Researcher: The target is the flagellar biosynthesis protein FliS from an unclassified Paracoccaceae bacterium, possibly just one domain of it. The binder is a nanobody.

Target sequence: MKNKFAALHYKKTEKIDVPSSDDAQSILIKCYDELLKSIKSFQDNIVPNTDNLRKKSNSFSKALTIIYTLQSSIDFEKDLNIAKNLFQIYEFTRMALINEFKSCHVEKSLLAASALQEIRDTWRQIS

Starting design: EVQLVESGGGVVQPGGSLRLSCVASRIDISSKFMAWYRQTPGNQRDWLATITSKGKIFYADSVKGRFTVSRDNAKNTVYLQMNSLRPEDTALYYCRDEFEVYWGQGTLVTVSS

This is the structural model for those sequences.
Amino acid sequence: MKNKFAALHYKKTEKIDVPSSDDAQSILIKCYDELLKSIKSFQDNIVPNTDNLRKKSNSFSKALTIIYTLQSSIDFEKDLNIAKNLFQIYEFTRMALINEFKSCHVEKSLLAASALQEIRDTWRQIS
Amino acid sequence: EVQLVESGGGVVQPGGSLRLSCVASRIDISSKFMAWYRQTPGNQRDWLATITSKGKIFYADSVKGRFTVSRDNAKNTVYLQMNSLRPEDTALYYCRDEFEVYWGQGTLVTVSS
């Protein structure tokens, strides 16, 4: 497949029935909640020691998995501007976590969390 | 089309101050995360600071305490107040919507004696 988002959109289209809008929104809000929880756990354990190395690594891996799932489910055909904006926020979050994992220093992931919280709160108001 | 126009750059001595402005057109910045970046030749753009739509501000460690970001939504403008400038602050300074891909031309700041 030539484009990661085109490939993911193609896979979504091949799934005949997408959950109803209420179910899809509820699942999305739960993904955001789990992502924010994983980011918080990663931040709280950012400086590694023998007691927290597994928690840092597990929180990091979980956060990246959720980000991948969210990026994979973006619908670029429905509203391109919203889709691009969501992609950029998720990519920003992914890169922030990768950089901070290496540097052991919390910085842009705080900004990422603020953006994700605003999106989640918007989804809750619409539902 | 969206335009972000940076201004206020110039030549200043070490220890000096400058205030940069970023005027937006064809977007309303009030709902946006607005950011400042800078770039020296041959290097990637460095993040400096971001102000959220709700006015919360995040700073890079290298500029914390020296730089201040503010916004004036009525003027559709973001500001960067730079104090205690150093030669290593010499760069081309950009504003942007943090979660968009476009960049403007920037404004040049030169810190030299």
């Amino acid at each position: 497949m030539k484009n990661k988002f085109a490939a993911l959109h193609y896979k979504k289209t091949e799934k005949i029935d997408v959950p109803s809008s209420d179910d899809a929104q509820s699942i999305l809000i739960k993904c955001y909640d789990e992502l924010l929880k994983s980011i918080k756990s990663f931040q709280d354990n950012i400086v590694p020691n023998t007691d927290n190395l597994r928690k840092k690594s597990n929180s990091f891996s979980k956060a990246l998995t959720i980000i991948y799932t969210l990026q994979s489910s973006i619908d670029f055909e429905k509203d391109l501007n919203i889709a691009k904006n969501l992609f950029q926020i998720y990519e920003f979050t992914r890169m922030a976590l990768i950089n901070e994992f290496k540097s052991c220093h919390v910085e842009k992931s705080l900004l990422a969390a603020s953006a994700l919280q605003e999106i989640r709160d918007t989804w809750r108001q619409i539902s | 089309e969206v335009q972000l126009v940076e201004s206020g750059g110039g030549v200043v001595q070490p220890g000096g101050s400058l205030r940069l402005s970023c005027v937006a057109s064809r977007i309303d910045i009030s709902s946006k995360f607005m950011a400042w970046y800078r770039q020296t030749p041959g290097n990637q753009r460095d993040w400096l600071a971001t102000i959220t739509s709700k006015g919360k501000i995040f700073y890079a460690d290298s500029v914390k305490g020296r730089f201040t970001v503010s916004r004036d939504n009525a003027k559709n403008t973001v500001y960067l107040q730079m104090n205690s400038l150093r030669p290593e602050d010499t760069a081309l300074y950009y504003c942007r919507d943090e979660f968009e891909v476009y960049w403007g031309q920037g404004t040049l700041v030169t810190v030299s004696s």

Where does it sit?

Modeller: On a mostly helical surface, where the target's I89, F92, L110, L111 and A115 lie among polar residues such as Q88, S114 and E118. Numbering is sequential along each chain, not by an antibody scheme. Every structure and binding verdict here is computed, not measured.

Researcher: Each step alters the working design, the best so far. Does E98Q in the binder's CDR3 favour or disfavour complex formation?

Modeller: It favours it in the prediction, and is carried forward. E98 lies against the target's F92 and L111, while Q98 touches only L111. The gain probably comes from removing a charge beside hydrophobic side chains, where it is costly to shield from water.

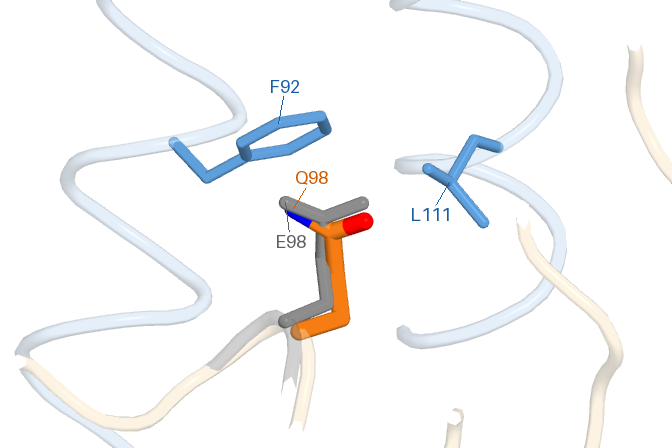
E98Q beside target F92 and L111, with the old side chain gray, the new one orange and target residues blue. The close-ups each come from a single predicted structure, whose polar contacts are dashed; only those that persist from model to model count as bonds in the text.

Researcher: Is binding diminished in the S53K/Q98M/F99N variant?

Modeller: Yes, predicted binding drops sharply, and no reliable pose emerges. In the working design, S53 in CDR2 hydrogen-bonds to the target's E118, Q98 meets L111, and F99 in CDR3 covers Q88, I89, F92 and A115. Trading that ring for a small amide is a plausible cause, but the substitutions are not separated.

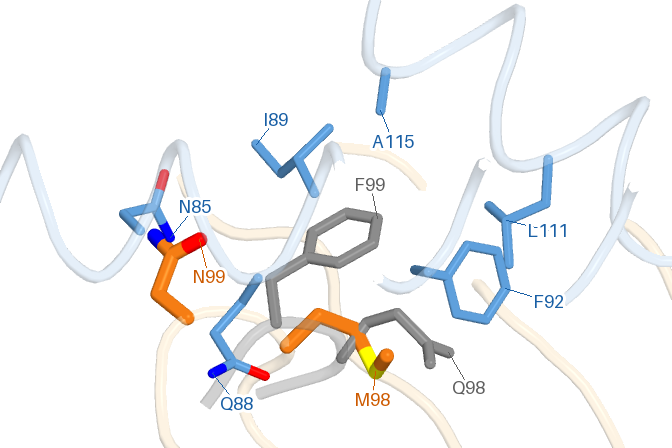
F99N and Q98M, laid onto the earlier pose, near target I89, F92 and L111.

Researcher: What does F33Y/F99M/V101Y do to affinity?

Modeller: It greatly reduces predicted affinity, leaving the placement uncertain. F33 in CDR1 normally rests on the target's L111, S114, A115 and E118, and V101 in CDR3 on Q88. Both gain bulk and a hydroxyl while F99 loses its ring, and any of these could matter.

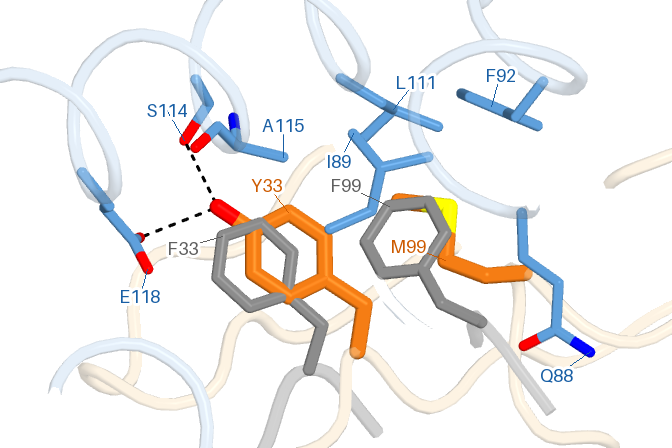
F33Y and F99M near target I89, F92, L111 and A115.

Researcher: Does S53K alone raise, lower or preserve binding?

Modeller: It preserves predicted binding, and the working design keeps S53. Lysine replaces the hydrogen bond to the target's E118 with packing and a salt bridge, while the binder's F33 loses S114. This looks like an even trade, and suggests that lysine alone does not explain the earlier triple's decline.

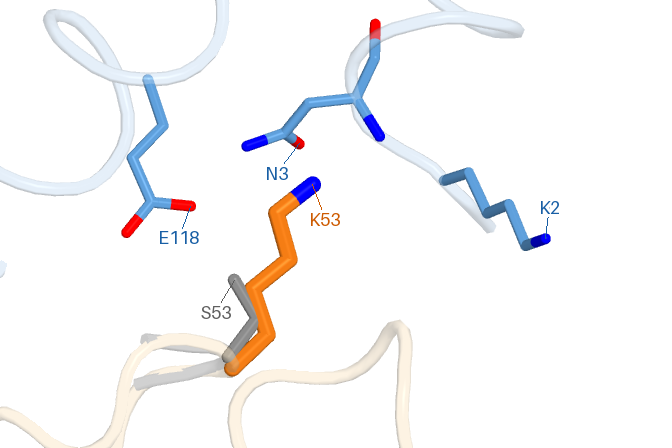
S53K with target E118, K2 and N3.

Researcher: How does predicted affinity change with Q98L?

Modeller: It falls steeply. Leucine touches the target's F92 as well as L111, but elsewhere the binder's F33 loses L111, V101 loses Q88, and framework D61 loses a backbone hydrogen bond to E107. The branched side chain may shift the binder's seating. Position 98 seems to suit a neutral polar group better than either a negative charge or this hydrocarbon.

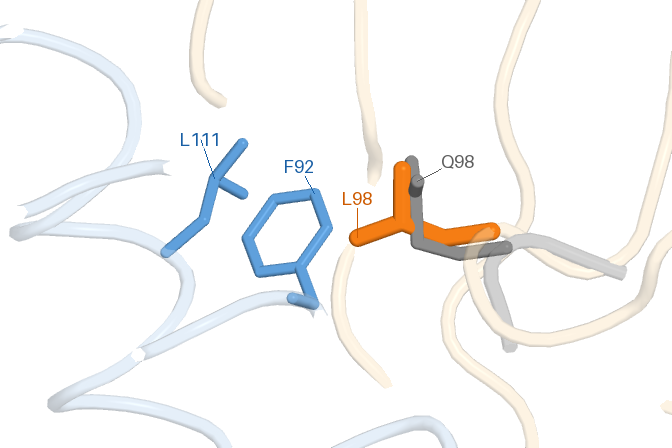
Q98L beside target F92 and L111.

Researcher: Does K54E/F99M/V101I bind more tightly or more loosely than the working design?

Modeller: Far more loosely, by prediction, with no dependable pose. K54 in CDR2 lies against the target's E118, so glutamate there could bring repulsion. Isoleucine also enlarges the residue facing Q88, and F99 again loses its ring, so the blame cannot be assigned.

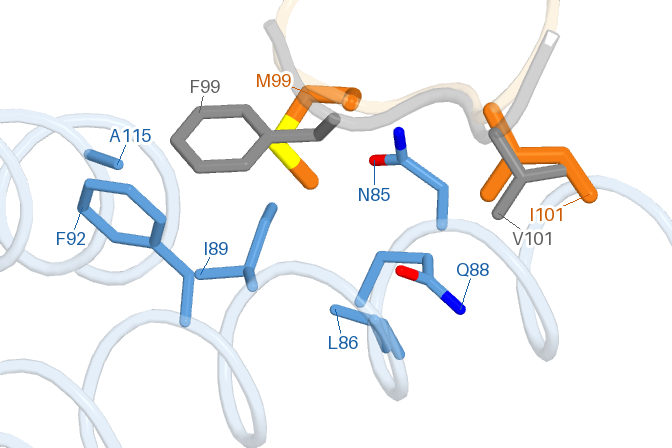
F99M and V101I, laid onto the earlier pose, near target Q88, I89 and F92.

Researcher: Is complex formation favoured or disfavoured by S53W?

Modeller: Strongly disfavoured in the model. Tryptophan lies against the target's E118 and I119 but gives up serine's hydrogen bond. The binder's T52 now bonds to E118 and Q98 reaches F92, while F99 loses Q88 and D61 moves off E107, losing both its backbone bond and a like-charge approach. Such scattered changes suggest that the rigid ring displaces the binder.

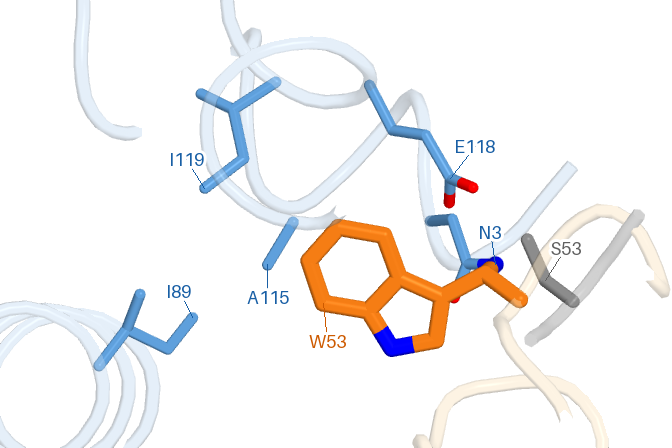
S53W near target A115, E118 and I119.

Researcher: Is binding diminished with F33S/S53I/V101T?

Modeller: Yes, the predicted loss is large, and the binder finds no convincing position. Serine removes the ring covering the target's L111 and A115, isoleucine has no hydroxyl for E118, and threonine makes the residue facing Q88 more polar. F99 is intact, so it evidently cannot hold the interface alone.

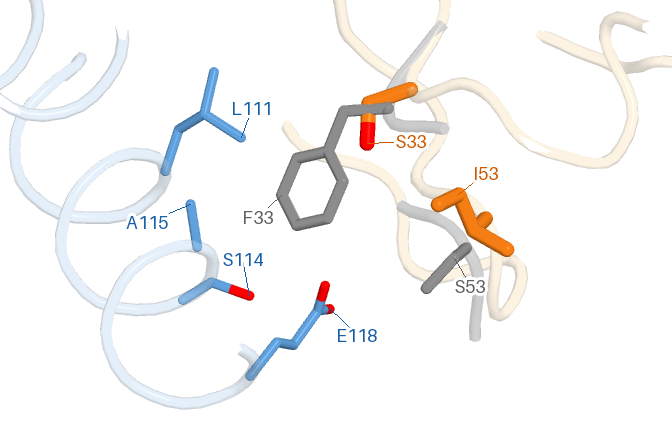
F33S and S53I near target L111, S114, A115 and E118.

Researcher: What does F99M by itself do to affinity?

Modeller: It cuts predicted affinity severely, and the pose becomes unreliable. Methionine is hydrophobic but slim and flexible, so the target's patch of Q88, I89, F92 and A115 seems to need a broad, flat ring. This substitution could suffice to explain both earlier triples containing it, leaving their other changes unjudged.

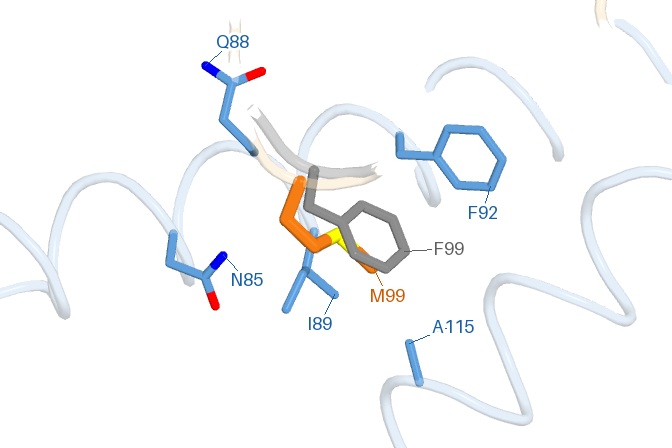
F99M, laid onto the earlier pose, near target Q88, I89, F92 and A115.

Researcher: Does F33M/S53E/F99Q raise, lower or preserve binding?

Modeller: It lowers predicted binding greatly, with no trustworthy complex. The rings over the target's L111 and F92 both disappear, and a carboxylate replaces the hydroxyl bonded to the acidic E118. Each is a plausible liability.

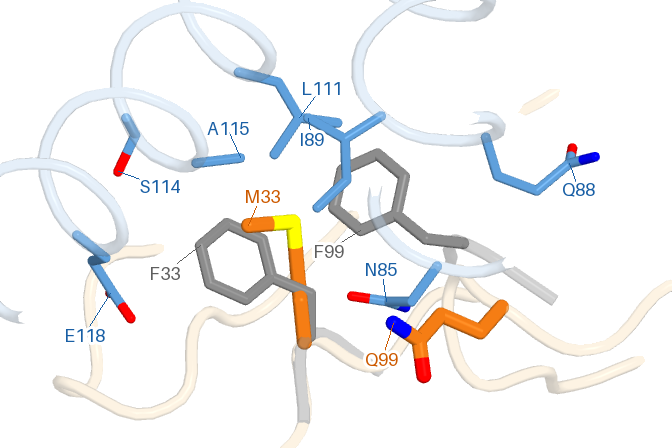
F33M and F99Q, laid onto the earlier pose, near target I89, L111 and A115.

Researcher: Describe the change in predicted affinity from F58V.

Modeller: It falls a long way, and the placement is no longer clear. F58 in CDR2 spans the target's L110, L111 and S114. Valine is probably too short to cover them, which points to a second site needing a large side chain.

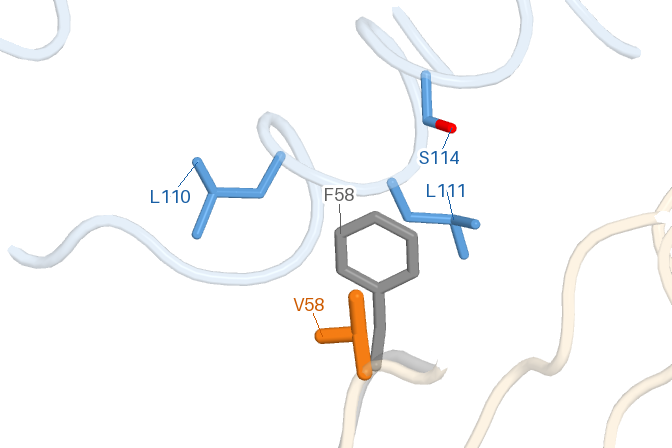
F58V, laid onto the earlier pose, beside target L110, L111 and S114.

Researcher: Is T52K/S53H/F99Y a tighter or looser binder than the working design?

Modeller: Much looser in the prediction, without a settled pose. T52 in CDR2 only grazes the target's S114 and E118, and lysine may crowd that spot. Histidine replaces the hydroxyl bonded to E118, and tyrosine brings a polar tip to the patch around I89 and F92. This combination cannot tell us whether tyrosine alone is tolerated.

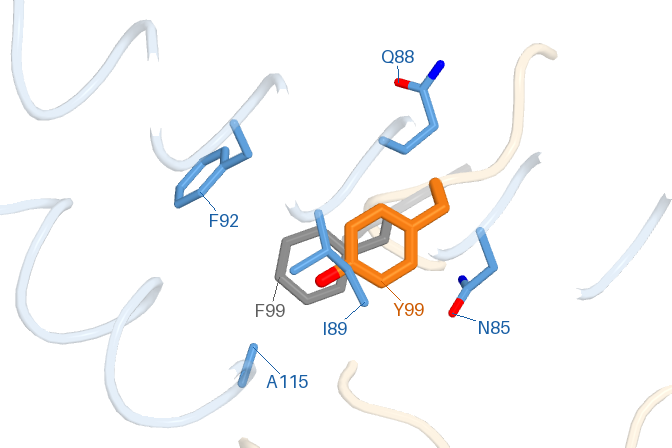
F99Y, laid onto the earlier pose, near target Q88, I89, F92 and A115.

Researcher: Does S31L/S53T/F99W favour or disfavour complex formation?

Modeller: It favours it in the model, and all three substitutions enter the working design. W99 keeps phenylalanine's contacts and also reaches the target's N85. T53 retains the hydrogen bond to E118, position 31 in CDR1 has no stable contact before or after, and F33 loses S114. The wider ring is the likeliest contributor, though its effect is not isolated.

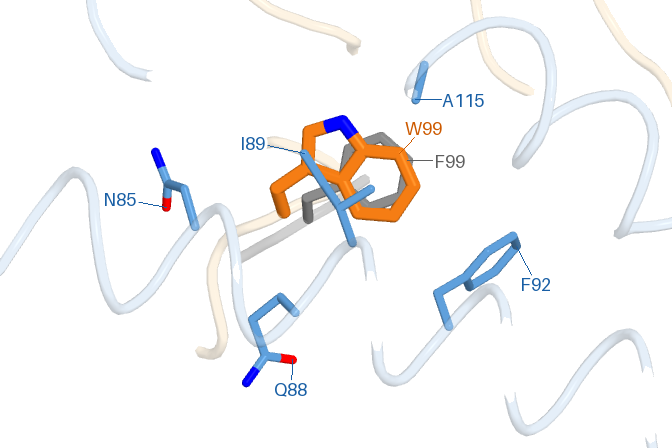
F99W with target N85, Q88, I89, F92 and A115.

Researcher: Is binding diminished in the L31I variant?

Modeller: No, predicted binding is about the same, so L31 stays. Neither isomer touches the target consistently, which probably explains the indifference. The binder's W99 loses Q88 without evident cost.

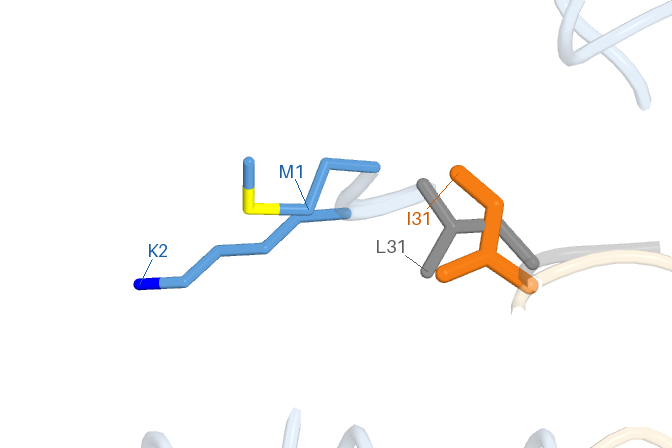
L31I with target M1 and K2.

Researcher: What does F58Y do to affinity?

Modeller: It leaves predicted affinity essentially alone, and F58 stays. Tyrosine covers the same L110, L111 and S114 on the target and adds a hydrogen bond to S114, while W99 loses N85. Taken with the valine result, this suggests that the ring matters and the hydroxyl brings no net gain.

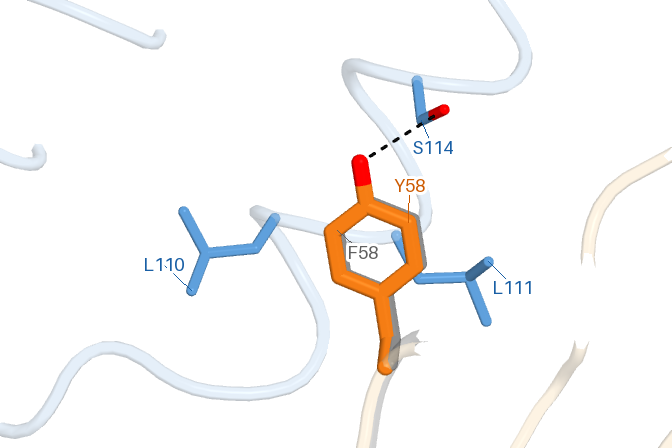
F58Y beside target L110, L111 and S114.

Researcher: Does S30G/L31F/F33V raise, lower or preserve binding?

Modeller: It lowers predicted binding heavily, and no credible pose remains. The binder's S30 and L31 have no lasting target contacts, whereas F33 covers L111, A115 and E118. Shrinking F33 is the natural suspect, although glycine or the new ring at 31 could also disturb CDR1.

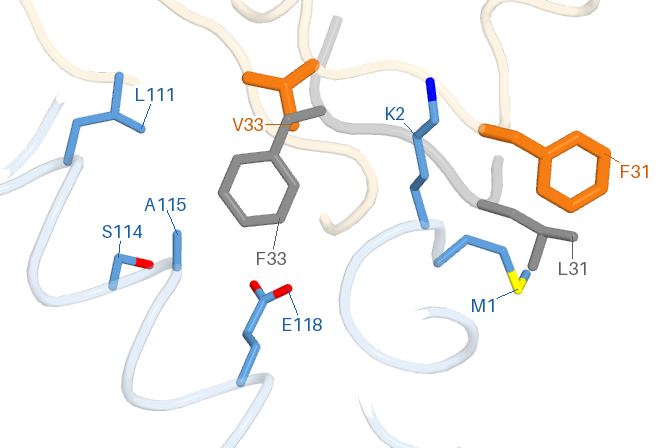
F33V and L31F with target M1, K2, L111, A115 and E118.

Researcher: Which design comes out best overall?

Modeller: The one carrying S31L/S53T/E98Q/F99W. It is predicted to bind far better than the start, with a confidently modelled interface.

Final design: EVQLVESGGGVVQPGGSLRLSCVASRIDISLKFMAWYRQTPGNQRDWLATITTKGKIFYADSVKGRFTVSRDNAKNTVYLQMNSLRPEDTALYYCRDQWEVYWGQGTLVTVSS

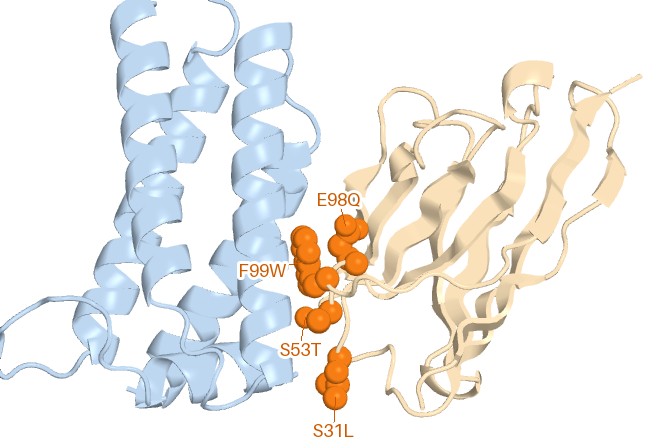
The whole final complex, with the target pale blue, the binder pale orange and side chains that differ from the start as orange spheres.

Researcher: What does this target want from a binder?

Modeller: The predictions favour aromatic cover for its hydrophobic surface: tryptophan or phenylalanine at binder position 99 over the target's I89, F92 and A115, and phenylalanine or tyrosine at 58 over L110 and L111. They support keeping F33 too, although it only changes alongside other residues. Framework W47 and CDR2's T50 add packing on L111, but are never varied.

At the polar edge, they favour serine or threonine at 53 bonding to the target's E118, with lysine tolerated. The binder's K54 lies beside E118 and forms a salt bridge to D121 in the final model, so acids at 53 or 54 look risky, though neither is tried alone. At 98, glutamine is preferred over glutamate and leucine. The predictions argue against methionine at 99, valine at 58, and adding hydrophobic contact for its own sake, as with tryptophan at 53 or leucine at 98.